Editing a nanobody against a yeast glutaredoxin-domain protein

The surface this nanobody covered lay where loops meet helices on a glutaredoxin domain-containing protein from Saccharomycetales. It offered two tryptophans, a proline and a cysteine, bordered by acidic and basic side chains. Every structure and binding outcome here was computed, and none was measured.

The target sequence: MSKEYIERAQGLINRHPYLMLSKSWCPDCHYTYEIWNQYNVKEKVHIIELDKFEDQNEADELEKAFTEIAGRKWVPTIFFNGKILGTEEDLKAWTKEGKLTEIFKDSNLIN

The starting nanobody: QVQLQESGGGLVQAGGSLRLSCAASGNIFSLNSMGWYRQAPGKEREFVAAISRDGRTIYADSVKGRFTISRDNAKNTVYLQMNSLKPEDTAVYYCASISSGYWGQGTQVTVSS

Structure prediction before any mutation:
Amino acid sequence: MSKEYIERAQGLINRHPYLMLSKSWCPDCHYTYEIWNQYNVKEKVHIIELDKFEDQNEADELEKAFTEIAGRKWVPTIFFNGKILGTEEDLKAWTKEGKLTEIFKDSNLIN
Amino acid sequence: QVQLQESGGGLVQAGGSLRLSCAASGNIFSLNSMGWYRQAPGKEREFVAAISRDGRTIYADSVKGRFTISRDNAKNTVYLQMNSLKPEDTAVYYCASISSGYWGQGTQVTVSS
């Protein structure tokens, strides 16, 4: 695991209040994009589409770094305010429980 | 580790059909969106089709209307039905666990004119 890529991934997590690790062909990521659009917040979320990198070796190393930080190799993985929030599975669960809007308000993603 | 094994490749004439299968490790399969990629000689690997756990599908434009992705959760298997095959579909086809990013070994599909 390259120390440079760990530092780069952590820097991205710290620099962007709302960060999403993604792949453009992933249906679970598309579900998450629909959530961002539903709340009109897609422009607030910094989205990293790993499959769109010109250098796929760089994308692989960055994915390994995010995996180390998150404890799981998964897309989508979402970070709010420097901390892991969860994945599309958590968004689905919170929607079913009626908690999603409250979570977004608590994170200052929405008013 | 994740184990993904493709099968069903072979030689087929243009206009023909093939069905590819990919057997996956149980809990990896049940947790993941699954997909197919392909790589022709001298070209970069390209996306073909994906299917989520709940059946949502995405297709590359080049295969829409000709290819169908499906999954059988009881058998931990994802399928790619390929109809109206063209010589440009000739490639090694790879199964992938898209969400977790693991790949199979590939199966050769050759479409003769």

Residues are numbered sequentially along each chain, without an antibody numbering scheme. A script chose the edits, and each step was made on, and compared with, the working design, meaning the best one so far.

The first step, Ile58Asp, replaced a CDR2 residue that rested against the target's Pro27 and His30. It came out behind in the prediction and had no reliable docked structure. A short, charged side chain was probably a poor substitute for hydrocarbon against those rings.

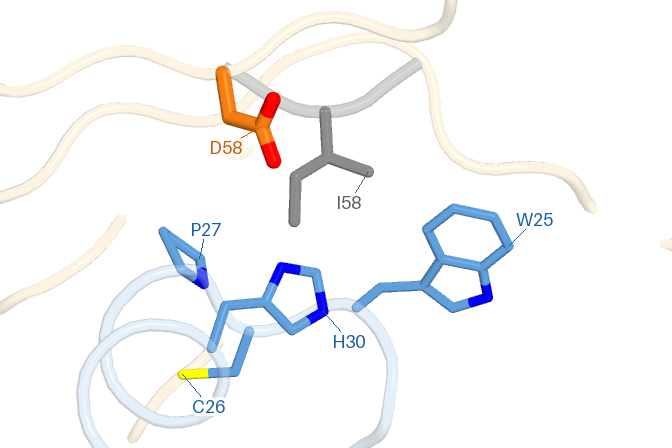
Ile58Asp near the target's Pro27 and His30, with the old side chain in gray, the new one in orange and target residues in blue. These views use one predicted model apiece and draw its polar contacts as dashes; a bond that most other predictions lack is treated as absent in the text.

Ser99Met changed a CDR3 serine that hydrogen-bonded to the target's Asp28, lay against Trp74 and paired backbone to backbone with Val75. The prediction put it behind, with its placement uncertain. Methionine is longer and cannot donate a side-chain hydrogen bond, so it may have left Asp28 short of a partner.

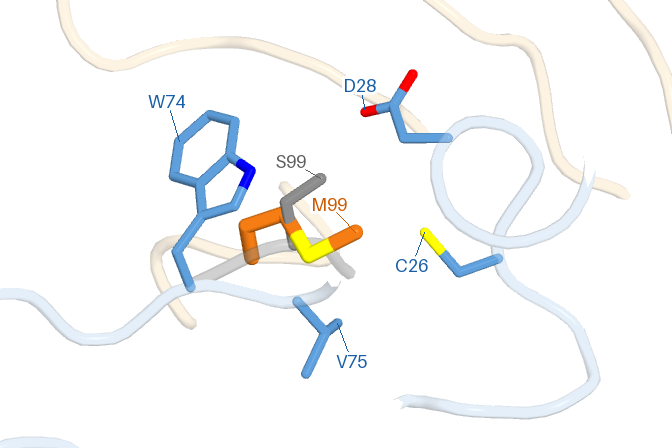
Ser99Met with the target's Asp28, Trp74 and Val75.

Ser52Tyr/Asp54Glu altered CDR2, where Ser52 sat against the target's Pro27 and Asp54 only grazed Lys92. This pair also came out behind, without a trustworthy binding mode. Tyrosine may have crowded the proline, though the glutamate could have contributed.

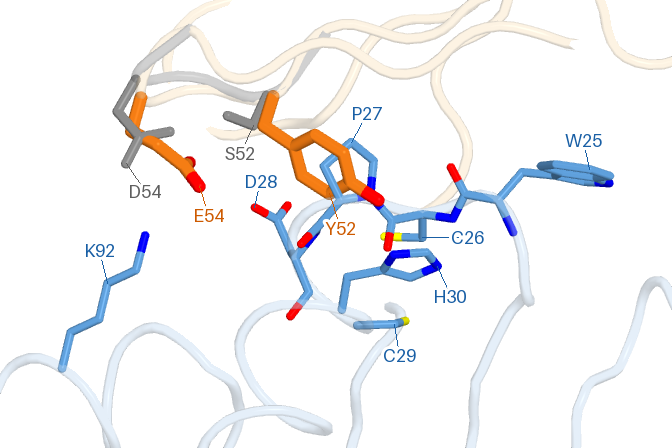
Ser52Tyr/Asp54Glu overlaid on the earlier pose, near the target's Pro27 and Lys92.

Next was Ser33Phe/Ile51Val. Ser33, in CDR1, touched the target's Pro27 and hydrogen-bonded to Asp28, while Ile51 in CDR2 scarcely reached Pro27. The variant fell behind in the prediction and could not be placed with confidence. Exchanging a hydroxyl for a bulky ring seemed the likelier cause, but the edits were not separated.

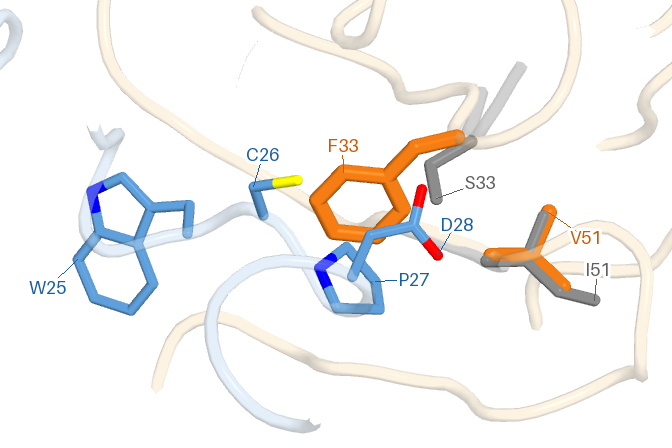
Ser33Phe/Ile51Val overlaid on the earlier pose, beside the target's Pro27 and Asp28.

Ser33Lys changed the same serine alone, again at the target's Pro27 and Asp28. It came out behind, and no dependable complex emerged. Lysine can pair with aspartate, but it was perhaps too long for a spot that serine already spanned.

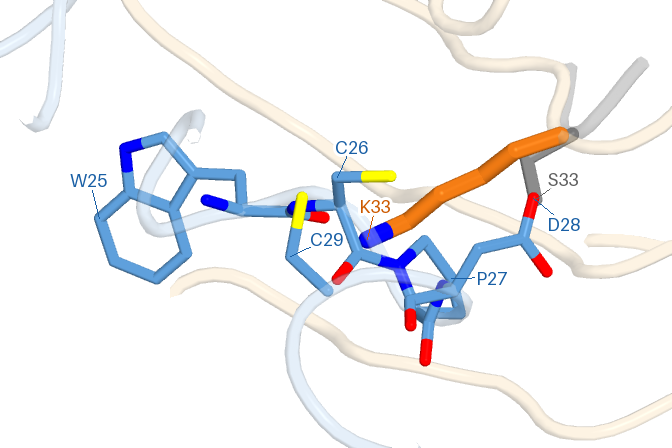
Ser33Lys overlaid on the earlier pose, beside the target's Pro27 and Asp28.

Asn32Asp/Ser99Pro edited two residues lying against the target's Trp74, with Ser99 also bonding to Asp28 and Val75. In the prediction it trailed the working design, its position unresolved. Proline lacks both a hydroxyl and a backbone NH, and aspartate brought charge to an aromatic surface, so either could have hurt.

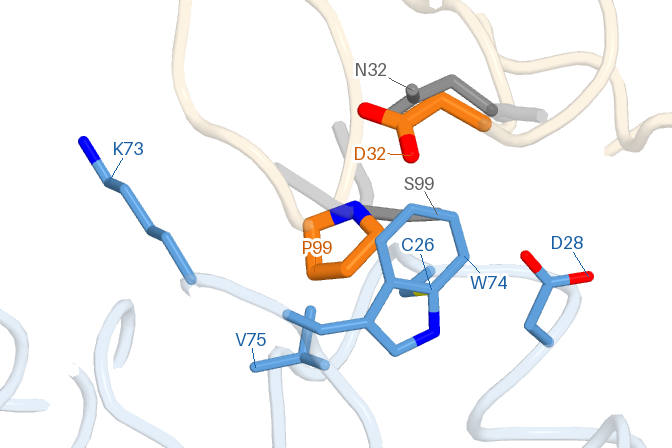
Asn32Asp/Ser99Pro overlaid on the earlier pose, with the target's Asp28, Trp74 and Val75.

Ser33Val put a compact, branched side chain in place of the serine that met the target's Pro27 and Asp28. It too came out behind, with no convincing docking. Valine, lysine and phenylalanine are all larger than serine and lack its hydroxyl, which suggested that this position needed a small hydrogen-bond donor.

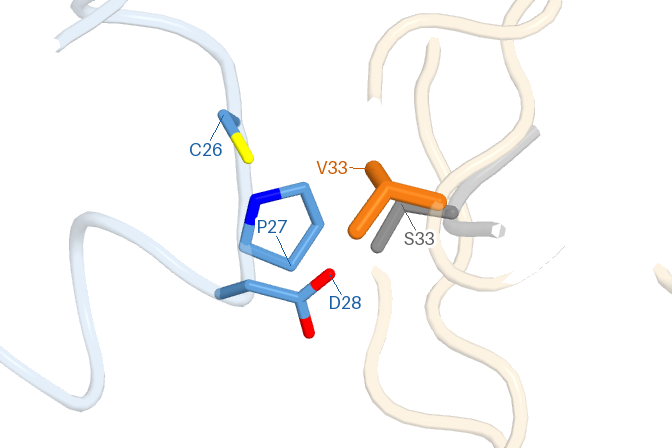
Ser33Val overlaid on the earlier pose, with the target's Cys26, Pro27 and Asp28.

Ile58Phe/Ser99Val changed the binder's contact with Pro27 and His30 together with its link to Asp28, Trp74 and Val75. The prediction left the pair behind and its orientation in doubt. Valine could not hydrogen-bond to Asp28, and the phenyl ring may have fitted poorly.

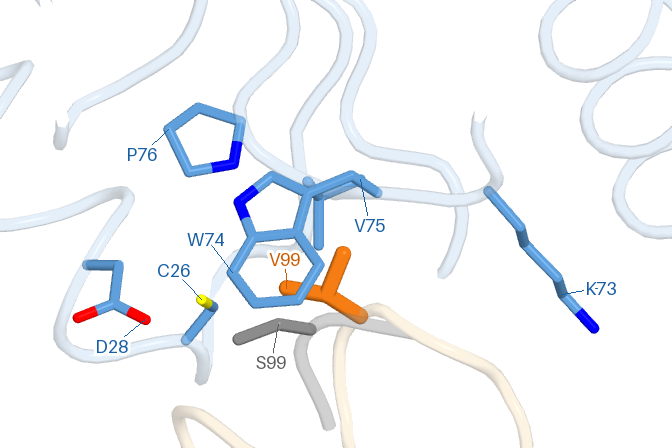
Ser99Val overlaid on the earlier pose, among the target's Asp28, Trp74 and Val75.

Ile51Arg/Ser99Val combined the same replacement of the Asp28-bonding serine with an edit at the fringe of the target's Pro27. The variant came out behind and lacked a credible pose. The recurring valine was a suspect, although position 51 usually faces a nanobody's core, where arginine could also be disruptive.

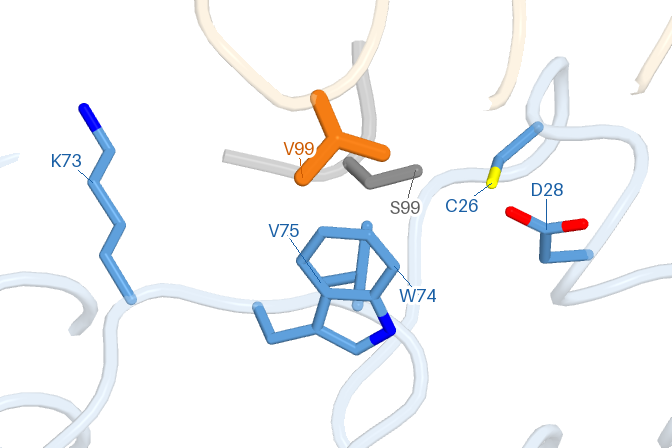
Ser99Val with the target's Asp28, Trp74 and Val75.

Tyr102Trp enlarged a CDR3 residue that had no persistent contact with the target. It came out about level in the prediction and was not kept. Tryptophan found no steady partner either, which probably explains why so little changed.

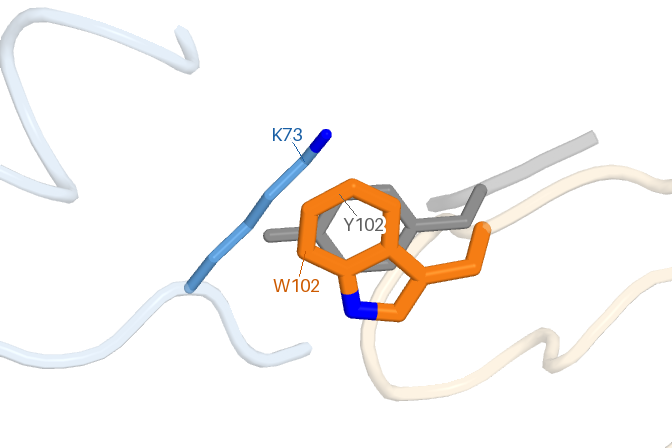
Tyr102Trp and the target's Lys73.

In Ser52Trp/Ile58Tyr, aromatic rings replaced two CDR2 residues that leaned on the target's Pro27, with Ile58 also reaching His30. The result was behind in the prediction, with no well-defined complex. The space around the proline may have been too tight for the added bulk.

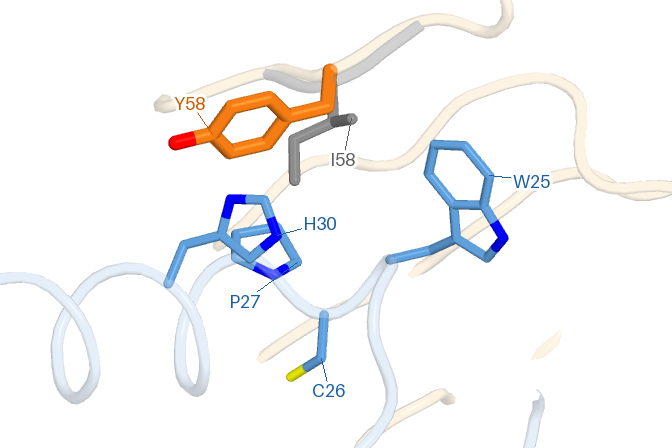
Ile58Tyr overlaid on the earlier pose, near the target's Trp25, Pro27 and His30.

Leu31Phe/Arg53Lys edited a CDR1 leucine that brushed the target's Trp74 and a CDR2 arginine that formed a salt bridge with Glu89. It came out ahead in the prediction and became the working design. Phe31 still only skimmed Trp74, while Lys53 kept the salt bridge and also lay against Glu89. Elsewhere, the backbone of the binder's Ile98 gained a hydrogen bond to the target's Lys23. The nanobody may have settled more closely, but neither edit could be credited alone.

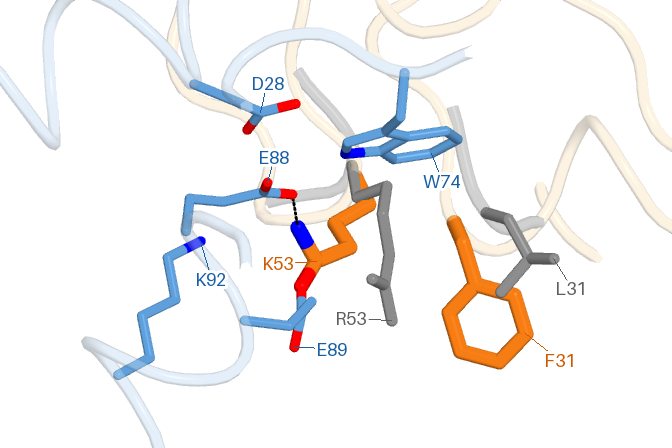
Leu31Phe/Arg53Lys with the target's Trp74, Glu88, Glu89 and Lys92.

Ser99Asn returned to the serine that engaged the target's Asp28, Trp74 and Val75. The prediction placed it ahead, and it was carried forward. Asn99 preserved those contacts and added a hydrogen bond to the backbone of Val75. Its amide probably suited the site by reaching a little farther while remaining a donor, which methionine, proline and valine side chains are not.

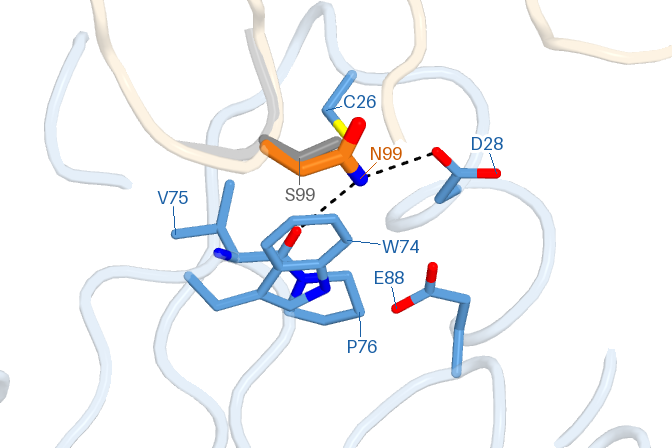
Ser99Asn among the target's Asp28, Trp74, Val75 and Pro76.

Arg56Lys/Asn99Gly altered that new asparagine, with its bonds to the target's Asp28 and Val75, and a CDR2 arginine. Arg56 had begun in a salt bridge with Glu34 but now only grazed Pro27. The pair came out far behind in the prediction, with no reliable placement. Removing the amide was the more plausible cause, though it was not tested alone.

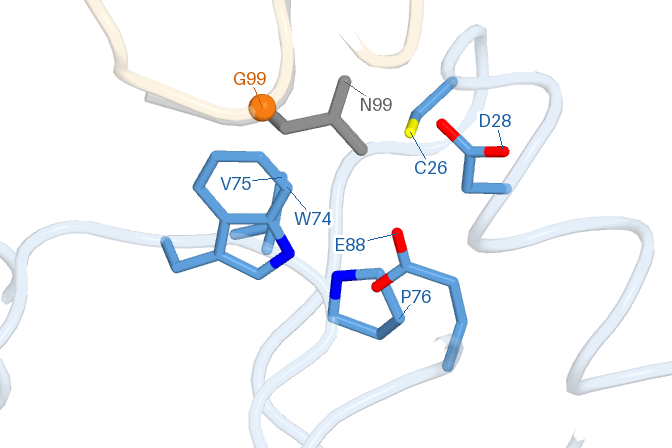
Asn99Gly overlaid on the earlier pose, with the target's Asp28, Trp74 and Val75.

Ile58Lys/Gly101Pro changed the isoleucine, by now touching the target's Trp25 as well as Pro27 and His30, and a CDR3 glycine whose backbone hydrogen-bonded to Lys73. It landed far behind in the prediction, and its docking was uncertain. Lysine brought charge to a largely nonpolar patch, while proline may have distorted the loop.

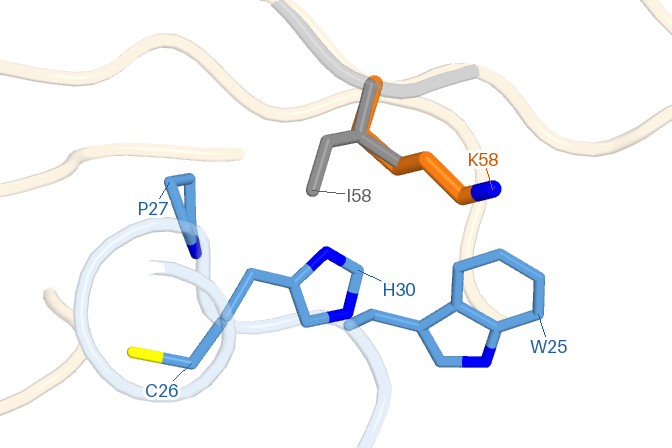
Ile58Lys overlaid on the earlier pose, beside the target's Trp25, Pro27 and His30.

Ala50Arg/Ser100Arg replaced two small residues, one in CDR2 against the target's Pro27 and one in CDR3 against Trp74. This variant came out far behind, without a convincing bound structure. One or both arginines probably lacked room.

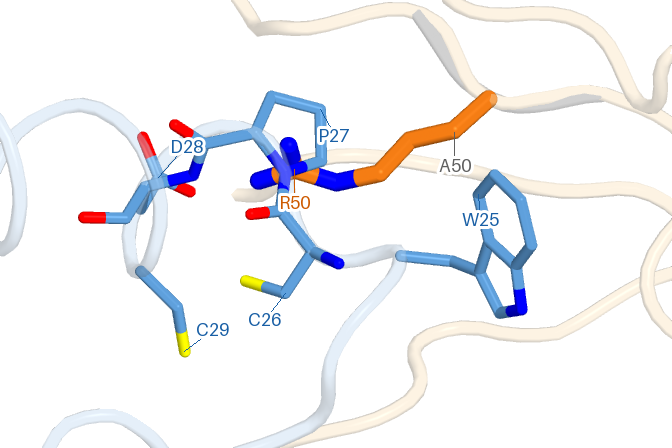
Ala50Arg overlaid on the earlier pose, near the target's Trp25, Pro27 and Asp28.

Asn32Phe/Ile58Tyr edited the CDR1 contact with the target's Trp74 and the CDR2 contact with Trp25, Pro27 and His30. The prediction put it far behind. Phe32 still met Trp74, but Tyr58 retained only Pro27, and the binder's Ser100 lost touch with Trp74. The binder's Lys53 gained a salt bridge to Glu88 while approaching the like-charged Lys92. Reduced packing at position 58 may have mattered, although the phenylalanine could share the blame.

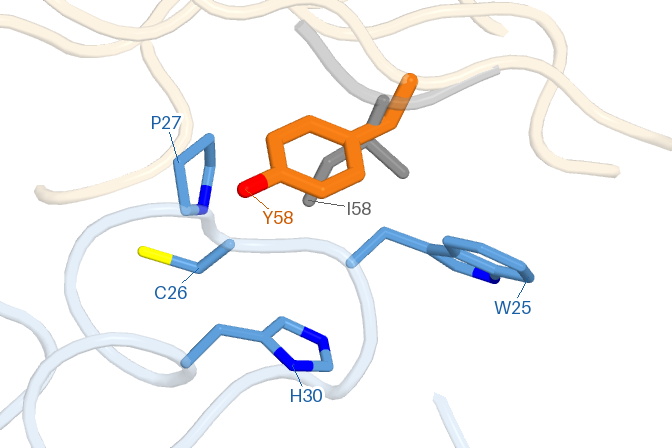
Ile58Tyr with the target's Trp25, Pro27 and His30.

Ile58Arg/Ile98Thr replaced the same CDR2 isoleucine and one in CDR3 that rested on the target's Cys26 and hydrogen-bonded through its backbone to Lys23. It came out far behind in the prediction and could not be positioned reliably. Both edits made a hydrophobic contact more polar, which may have weakened the packing around Cys26 and Pro27.

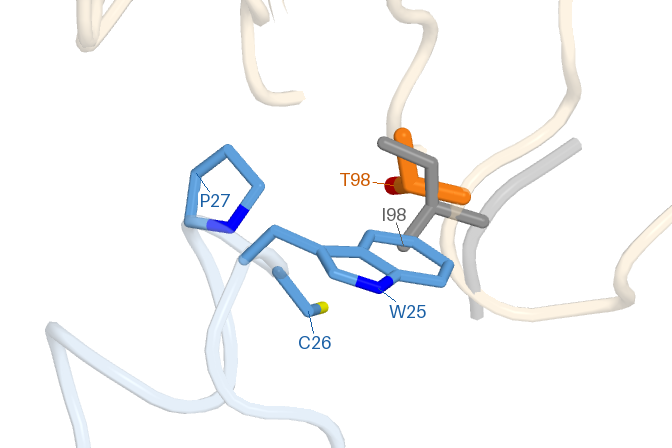
Ile98Thr beside the target's Trp25, Cys26 and Pro27.

Asn32Leu/Ser100Asn changed a CDR1 and a CDR3 residue that both lay against the target's Trp74. The pair came out far ahead in the prediction and became the working design. Leu32 stayed on Trp74, while Asn100 left it and made a backbone hydrogen bond to Lys73, as the binder's Gly101 lost its own. Lys53 again bridged to Glu88 and neared Lys92, but that had also happened with Asn32Phe/Ile58Tyr. Leucine may have suited the tryptophan's nonpolar face, yet the contacts did not fully explain so large a gain, and neither edit was isolated.

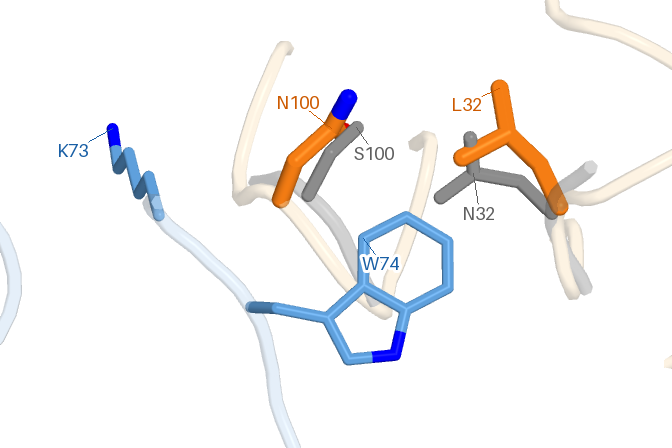
Asn32Leu/Ser100Asn with the target's Lys73 and Trp74.

That design was the best overall, carrying Leu31Phe/Asn32Leu/Arg53Lys/Ser99Asn/Ser100Asn. It came out far ahead of the starting nanobody in the prediction, with a confidently modelled interface.

Its sequence: QVQLQESGGGLVQAGGSLRLSCAASGNIFSFLSMGWYRQAPGKEREFVAAISKDGRTIYADSVKGRFTISRDNAKNTVYLQMNSLKPEDTAVYYCASINNGYWGQGTQVTVSS

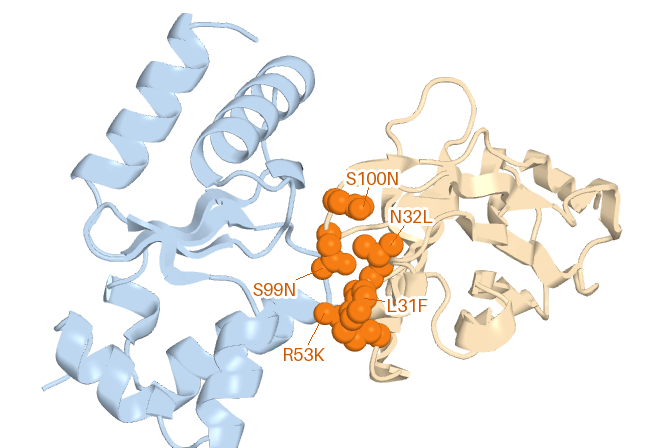
The whole final complex, with the target in pale blue, the binder in pale orange and side chains that differ from the start as orange spheres.

Around the target's Trp25, Cys26 and Pro27, the predictions favored close, modestly sized packing. The binder's Ala50 and Ser52 sat against Pro27, Ile58 spanned Trp25, Pro27 and His30, Ile98 covered Cys26, and the framework's Phe47 met Trp25. Every variant with a charged or aromatic residue at 58, or a bulky one at 50 or 52, came out behind, though most carried a second edit.

At the target's Asp28 and Val75, the predictions favored compact hydrogen-bond donors: serine at binder position 33, and asparagine over serine at 99. Larger side chains at 33 and nonpolar ones at 99 were the changes to avoid. Leu32 on Trp74 and Asn100 at Lys73 were favored as a pair. At the charged rim, the best model had the binder's Lys53 in salt bridges with Asp28, Glu88 and Glu89, and its Asp54 paired with Lys92, perhaps offsetting the like charges nearby. What the predictions favored overall was a snug fit over the proline, leucine against Trp74, and short polar side chains where the target offered hydrogen bonds.